Mutating an Antibody Fv Against a Solirubrobacter DUF2188 Protein

The target was a DUF2188 domain-containing protein from Solirubrobacter, and its sequence may represent only one domain of the protein.

Target sequence: MTSAAPLHVIPHRLGTWHVQREGEEEPLSEHGSETEAELAATRDAGGADVFVHDRYERVHIAGCADE

The binder was an antibody Fv, made of heavy and light variable domains.

Starting design: VH: EVQLVESGGGLVQPGGSLRLSCAASGFTSKYQEWHWVRQAPGKGLEWVAEFEAYFNKIYYADSVKGRFTISADTSKNTAYLQMNSLRAEDTAVYYCARIDPGGLLSIDESHFAYWGQGTLVTVSS VL: DIQMTQSPSSLSASVGDRVTITCRASQSIGNILAWYQQKPGKAPKLLIYSASTLQSGVPSRFSGSRSGTDFTLTISSLQPEDFATYYCQQSFGDTFTFGQGTKVEIK

Heavy-chain residues carry the prefix H:, light-chain residues carry L:, and target residues have no prefix. Numbering is sequential along each chain and follows no antibody scheme.

The site spanned strands and loops and was rich in charged residues and histidines. In the starting model, CDR-H1 and CDR-H2 met His18 and the stretch from Glu26 to Glu30, while CDR-H3 lay against His8, Ile10, His12, Gln20 and His53. CDR-H2 and CDR-L3 shared Arg13 and Leu14, and the light chain also reached Arg55, Tyr56 and Glu57.

All structures and binding outcomes here were computed, with no experimental affinity measurements behind them. Each variant was built on and compared with the best design up to that point, called the template.

(1) After H:Lys57His, H:Pro101Val and H:Ile107Leu together, predicted binding improved. In CDR-H2, the lysine's salt bridge to Glu30 gave way to a histidine that both hydrogen-bonded to and packed against that glutamate. In CDR-H3, valine only grazed Glu25, as proline had, and H:Leu107 made no persistent contact where isoleucine had formed a backbone hydrogen bond to His12. Elsewhere, L:Asp94 gained a backbone hydrogen bond to Arg13. No single mutation could be credited, and all three entered the template.

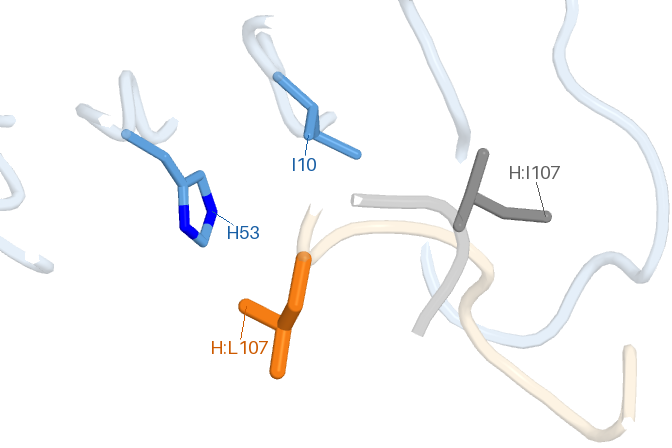
H:Ile107Leu near Ile10 and His53, with the old binder laid onto the new pose; in the close-ups the old side chain is gray, the new one orange and target residues blue. Dashes in these pictures mark polar contacts in a single prediction; the description keeps to bonds found in a majority of the models.

(2) The mutation H:Phe55Tyr was predicted to reduce affinity. This CDR-H2 phenylalanine lay against His18, Pro27, Ser29 and Glu30. Tyrosine kept all four contacts and added a hydrogen bond to the backbone of Ser29, but the neighboring H:Tyr54 lost its bond to the backbone of Pro27. Accommodating the hydroxyl may have disturbed the fit of the two adjacent rings. Phenylalanine was retained.

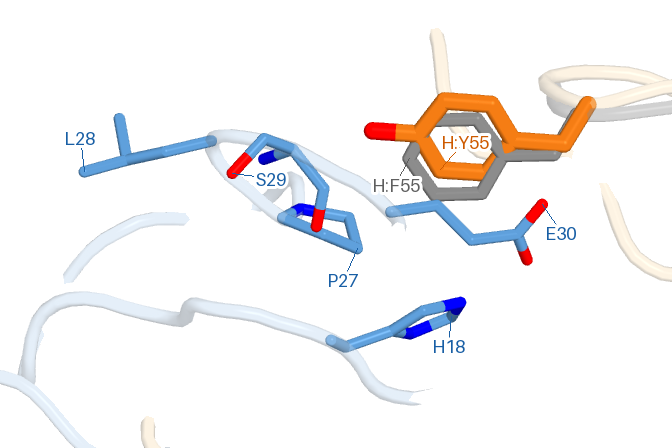
H:Phe55Tyr beside His18, Pro27, Leu28, Ser29 and Glu30.

(3) A variant combining H:Tyr54Pro, H:His57Leu and L:Phe92Tyr was expected to bind far more weakly than the template. It gave no reliable pose, so its contacts could not be read. In the template, H:Tyr54 covered Glu26 and Pro27, H:His57 bonded to Glu30, and L:Phe92 in CDR-L3 packed against Arg55 and Tyr56. Proline removes a ring and constrains the backbone, leucine has no hydrogen-bonding side chain, and tyrosine adds a hydroxyl. Any of these might have contributed, and none was kept.

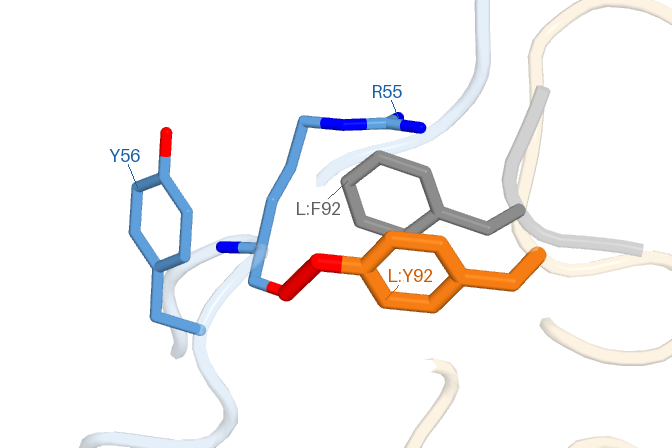
L:Phe92Tyr with Arg55 and Tyr56.

(4) The variant carrying H:Tyr54Asp, H:Leu107Tyr and L:Phe92Ile was a far worse predicted binder than the template. Again, the complex could not be modelled with confidence. Aspartate would place a negative charge near Glu26, isoleucine would remove the flat ring beside Arg55 and Tyr56, and tyrosine would enlarge a CDR-H3 residue that had no stable contact. These possible costs could not be separated, and the template stood.

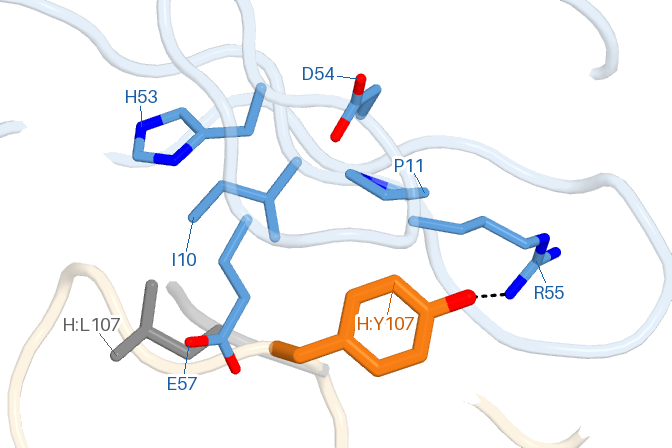
H:Leu107Tyr with Ile10, Pro11, His53, Asp54, Arg55 and Glu57.

(5) With H:Glu50Asn, computed binding deteriorated. The glutamate in CDR-H2 had formed a salt bridge with Arg13, whereas the shorter, neutral asparagine scarcely reached it. The arginine apparently favored a partner with both negative charge and sufficient length, so glutamate stayed.

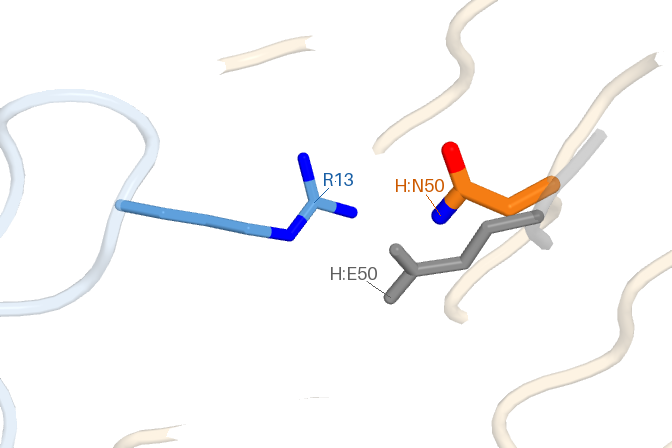
H:Glu50Asn opposite Arg13.

(6) H:Asp108Ser was classed as affinity-enhancing in the prediction. The CDR-H3 aspartate had packed against Ile10 and His12, while serine only brushed Ile10, Pro11, His12 and Arg55. These lighter contacts did not explain the gain. One possibility is that holding a carboxylate against a hydrophobic residue, without a salt bridge to repay the loss of water, had been costly. The serine was carried forward.

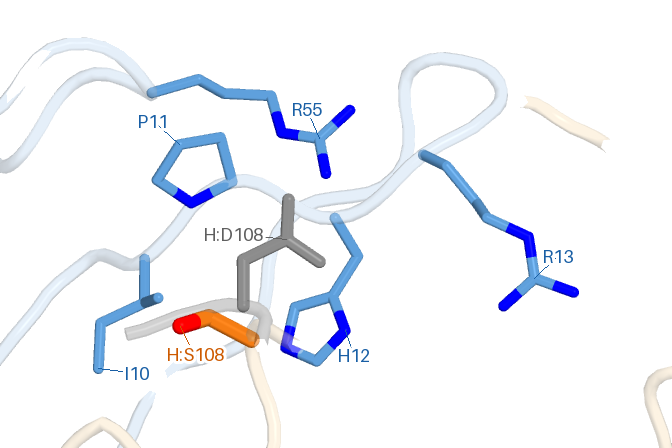
H:Asp108Ser among Ile10, Pro11, His12, Arg13 and Arg55.

(7) The H:Phe55His variant was predicted to bind far more weakly than the template. No dependable pose emerged to compare with the phenylalanine's packing against His18, Pro27, Ser29 and Glu30. Histidine is aromatic, but smaller and more polar. Taken with the tyrosine result, this suggested that the patch preferred a nonpolar ring, and the mutation was discarded.

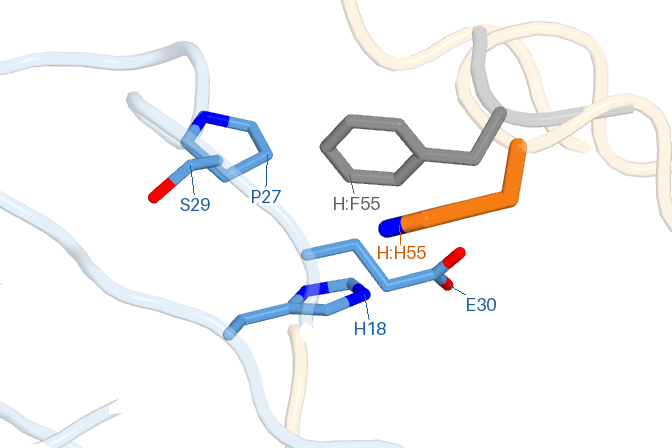
H:Phe55His laid onto the earlier design's pose, with His18, Pro27, Ser29 and Glu30.

(8) On its own, L:Phe92Ile gave a far worse predicted binder. Isoleucine still packed against Arg55, but the contact with Tyr56 and the backbone hydrogen bond to Arg55 both disappeared. A branched aliphatic group probably could not span the two residues as the flat ring had, so hydrophobicity alone seemed insufficient. This mutation may also account for part of the loss in variant 4. Phenylalanine remained.

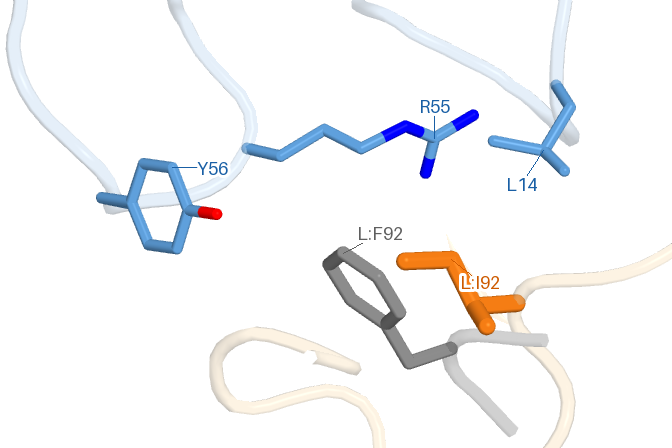
L:Phe92Ile near Leu14, Arg55 and Tyr56.

(9) Following H:Leu105His, modelled binding remained comparable. The CDR-H3 leucine had rested against Ile10 and His53, and histidine held no lasting contact with the target. That packing seemed to contribute little, which shows that a visible contact need not be an important one. With no gain, the template kept leucine.

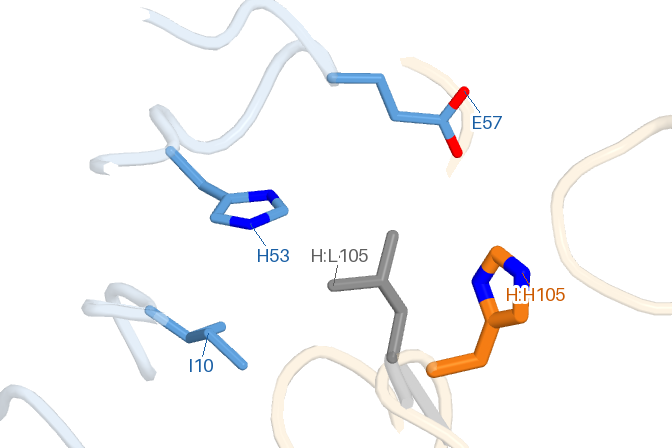
H:Leu105His with Ile10, His53 and Glu57.

(10) L:Asp94Ser was predicted to be affinity-neutral. Both residues at this CDR-L3 position made a backbone hydrogen bond to Arg13 and packed against Leu14. Since the bond came from the main chain, another small residue could supply it, and the negative charge appeared dispensable. Aspartate was left in place.

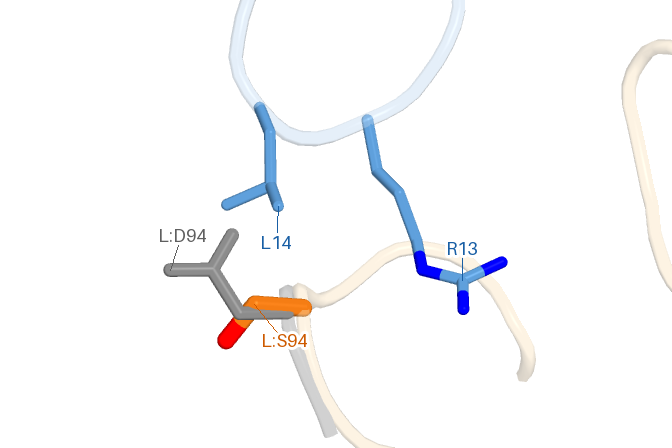
L:Asp94Ser beside Arg13 and Leu14.

(11) The H:Tyr54Asn variant was computed to bind far more weakly than the template. Tyrosine had packed against Glu26 and Pro27 and hydrogen-bonded to the Pro27 backbone, but asparagine made only glancing contact with Glu26. H:Ser29 also lost its bond to Glu26, and H:Leu104 its packing against Ile10. The large ring probably helped seat the binder on this target loop, a reading consistent with variants 3 and 4, which also lacked it. Tyrosine was kept.

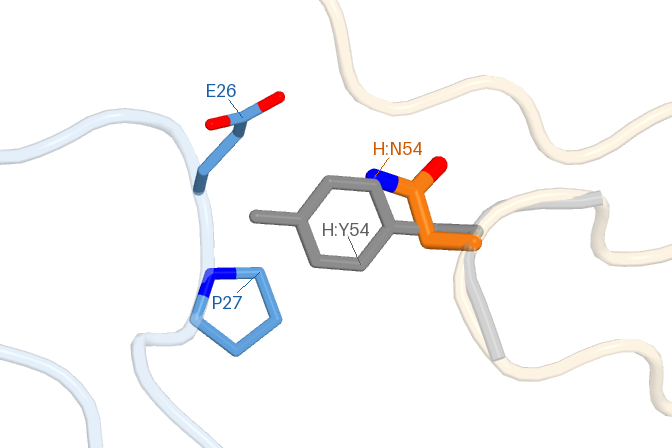
H:Tyr54Asn facing Glu26 and Pro27.

(12) H:Phe55Asn yielded a far worse binder than the template in the prediction. Asparagine traded the ring's broad packing for a hydrogen bond to Glu30. Although H:Glu52 gained a bond to His12, H:Ser29 lost its bond to Glu26, and both H:Tyr31 packing and the H:Tyr54 hydrogen bond were lost at Pro27. As with tyrosine and histidine, a more polar residue fared worse, suggesting that the nonpolar ring supported the contacts around it. The template was unchanged.

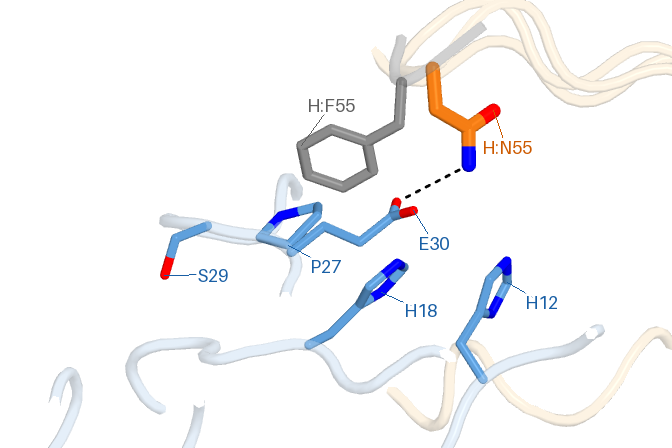
H:Phe55Asn with His12, His18, Pro27, Ser29 and Glu30.

(13) Predicted binding after L:Ser28Glu stayed about the same. Serine and glutamate alike merely skimmed Tyr56 from CDR-L1. At the rim of the interface, the added charge presumably remained in water with no partner. The mutation was not adopted.

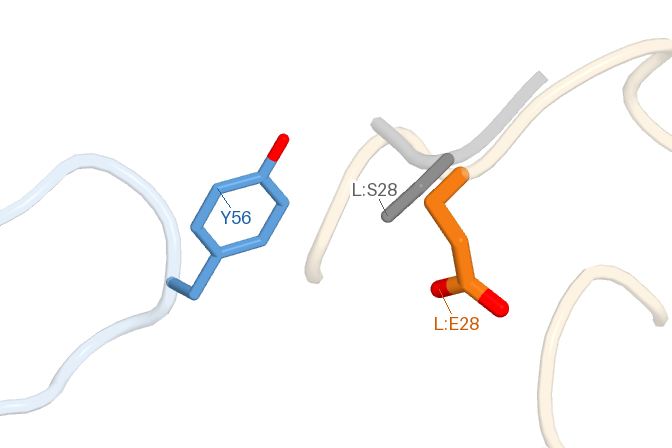
L:Ser28Glu near Tyr56.

(14) The prediction placed H:Ser110Tyr in the affinity-enhancing class. The CDR-H3 serine had hardly touched Arg13, whereas tyrosine packed against His12 and the pose shifted. H:Gly103 and H:Leu105 gained backbone hydrogen bonds to Gln20, and H:Ser106 gained a bond to Glu57. In exchange, H:Leu105 left Ile10, and H:Leu107 lost the backbone bond to His12 and the packing against Pro27 that it had by then acquired. An aromatic ring suits a histidine neighbor, but the benefit may have come as much from reseating the loop. This variant became the template.

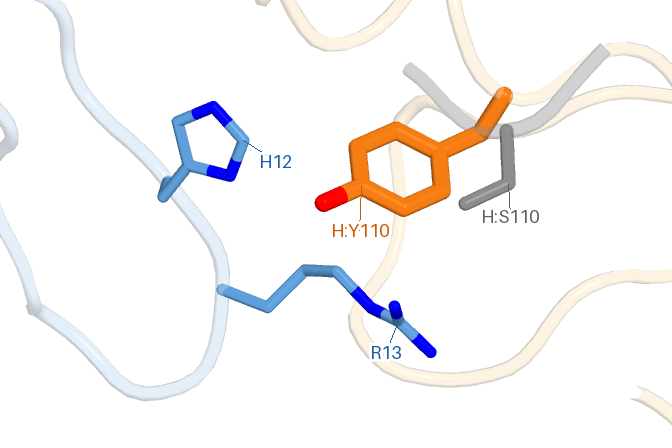
H:Ser110Tyr with His12 and Arg13.

(15) The L:Asp94Tyr variant was expected to bind far more weakly than the new template. Tyrosine kept the backbone bond to Arg13 and the packing against Leu14, but lost the aspartate's packing against Arg13 and its bond to the Leu14 backbone. H:Tyr59 also lost contact with Arg13, and both CDR-H3 backbone bonds to Gln20 vanished. New packing by H:Leu105 against Ile10 and His53, and by H:Leu107 against His18, did not compensate. Because serine had been tolerated earlier, bulk was a likelier cause than loss of charge. Aspartate stayed.

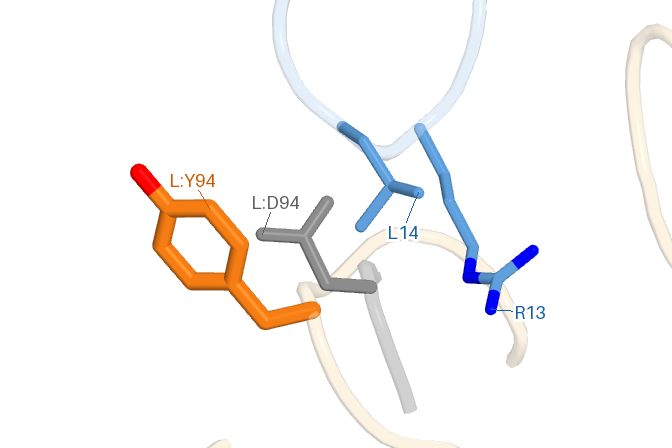
L:Asp94Tyr beside Arg13 and Leu14.

(16) H:Ser29Val gave a worse predicted binder than the template. The serine in CDR-H1 had hydrogen-bonded to Glu26, while valine, lacking a hydroxyl, packed against Glu25 instead. This acidic loop seemed better served by a hydrogen-bond donor than by a small nonpolar group, and serine was retained.

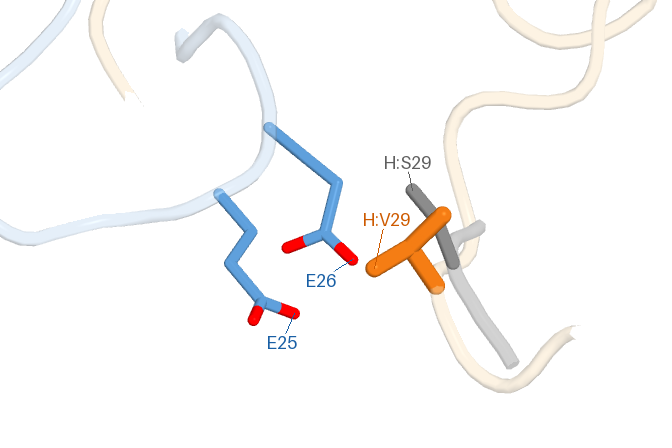
H:Ser29Val near Glu25 and Glu26.

(17) With H:Ser106Thr, computed binding remained comparable. Threonine preserved the hydrogen bond from this CDR-H3 position to Glu57 and added packing against Ile10. The hydroxyl common to both residues probably did the useful work, and the extra methyl group brought no evident benefit. The template kept serine.

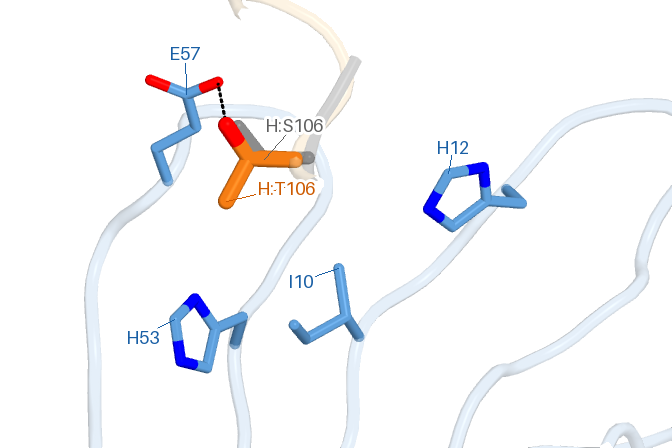
H:Ser106Thr among Ile10, His12, His53 and Glu57.

(18) H:Leu107Gly was predicted to be affinity-reducing. In this template, the leucine packed against His12 and Arg13, whereas glycine only grazed Ile10 and Arg55 in a shifted pose. H:Gly103 lost its backbone bond to Gln20, and H:Leu104 came away from His8 and Ile10. H:Leu105 picked up packing against His8 and Gln20, and H:Ser29 against Glu25, without restoring the balance. Removing the side chain probably cost both packing and loop rigidity, so leucine remained.

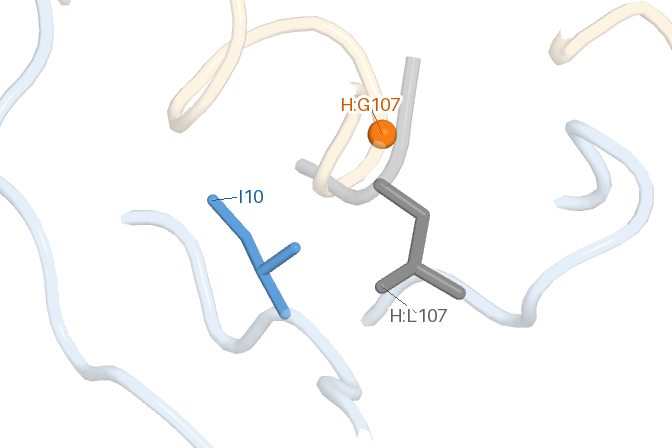
H:Leu107Gly near Ile10, with the old binder laid onto the new pose.

The best design overall was variant 14, which carried H:Lys57His, H:Pro101Val, H:Ile107Leu, H:Asp108Ser and H:Ser110Tyr. Its predicted binding was far better than that of the starting design, and its interface was modelled with confidence.

Final design: VH: EVQLVESGGGLVQPGGSLRLSCAASGFTSKYQEWHWVRQAPGKGLEWVAEFEAYFNHIYYADSVKGRFTISADTSKNTAYLQMNSLRAEDTAVYYCARIDVGGLLSLSEYHFAYWGQGTLVTVSS VL: DIQMTQSPSSLSASVGDRVTITCRASQSIGNILAWYQQKPGKAPKLLIYSASTLQSGVPSRFSGSRSGTDFTLTISSLQPEDFATYYCQQSFGDTFTFGQGTKVEIK

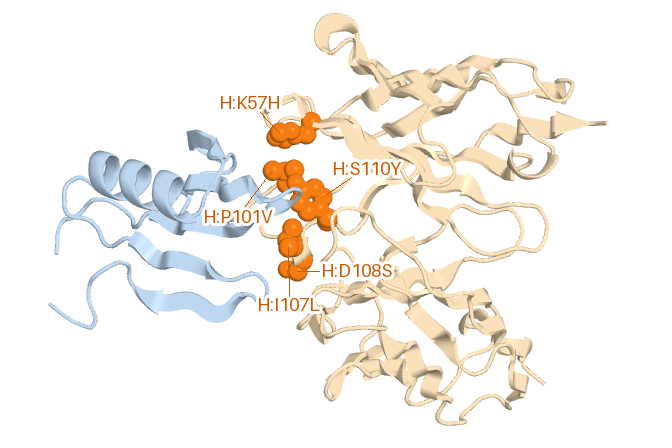
The whole final complex, with the target pale blue, the binder pale orange and side chains that differ from the start shown as orange spheres.

Against this target, the predictions favored an interface carried by aromatic rings: H:Tyr54 on Glu26 and Pro27, the nonpolar H:Phe55 across His18, Pro27, Ser29 and Glu30, and L:Phe92 on Arg55 and Tyr56. They also favored an acidic partner for Arg13 at H:50, a hydrogen-bond donor for Glu26 at H:29 and a small residue at L:94. In CDR-H3, the preferred arrangement had tyrosine at H:110 against His12, leucine at H:107, and serine at H:108, which in the final model joined a small hydroxyl residue at H:106 in bonding to Glu57. H:His57 and H:Val101 were supported only as part of a combined change, while L:28 and H:105 each tolerated the one substitution tried.

The changes to avoid, according to the predictions, were shrinking the rings at H:54 and L:92, adding polarity at H:55, removing the charge at H:50 or the hydroxyl at H:29, putting bulk at L:94, and stripping H:107 to glycine.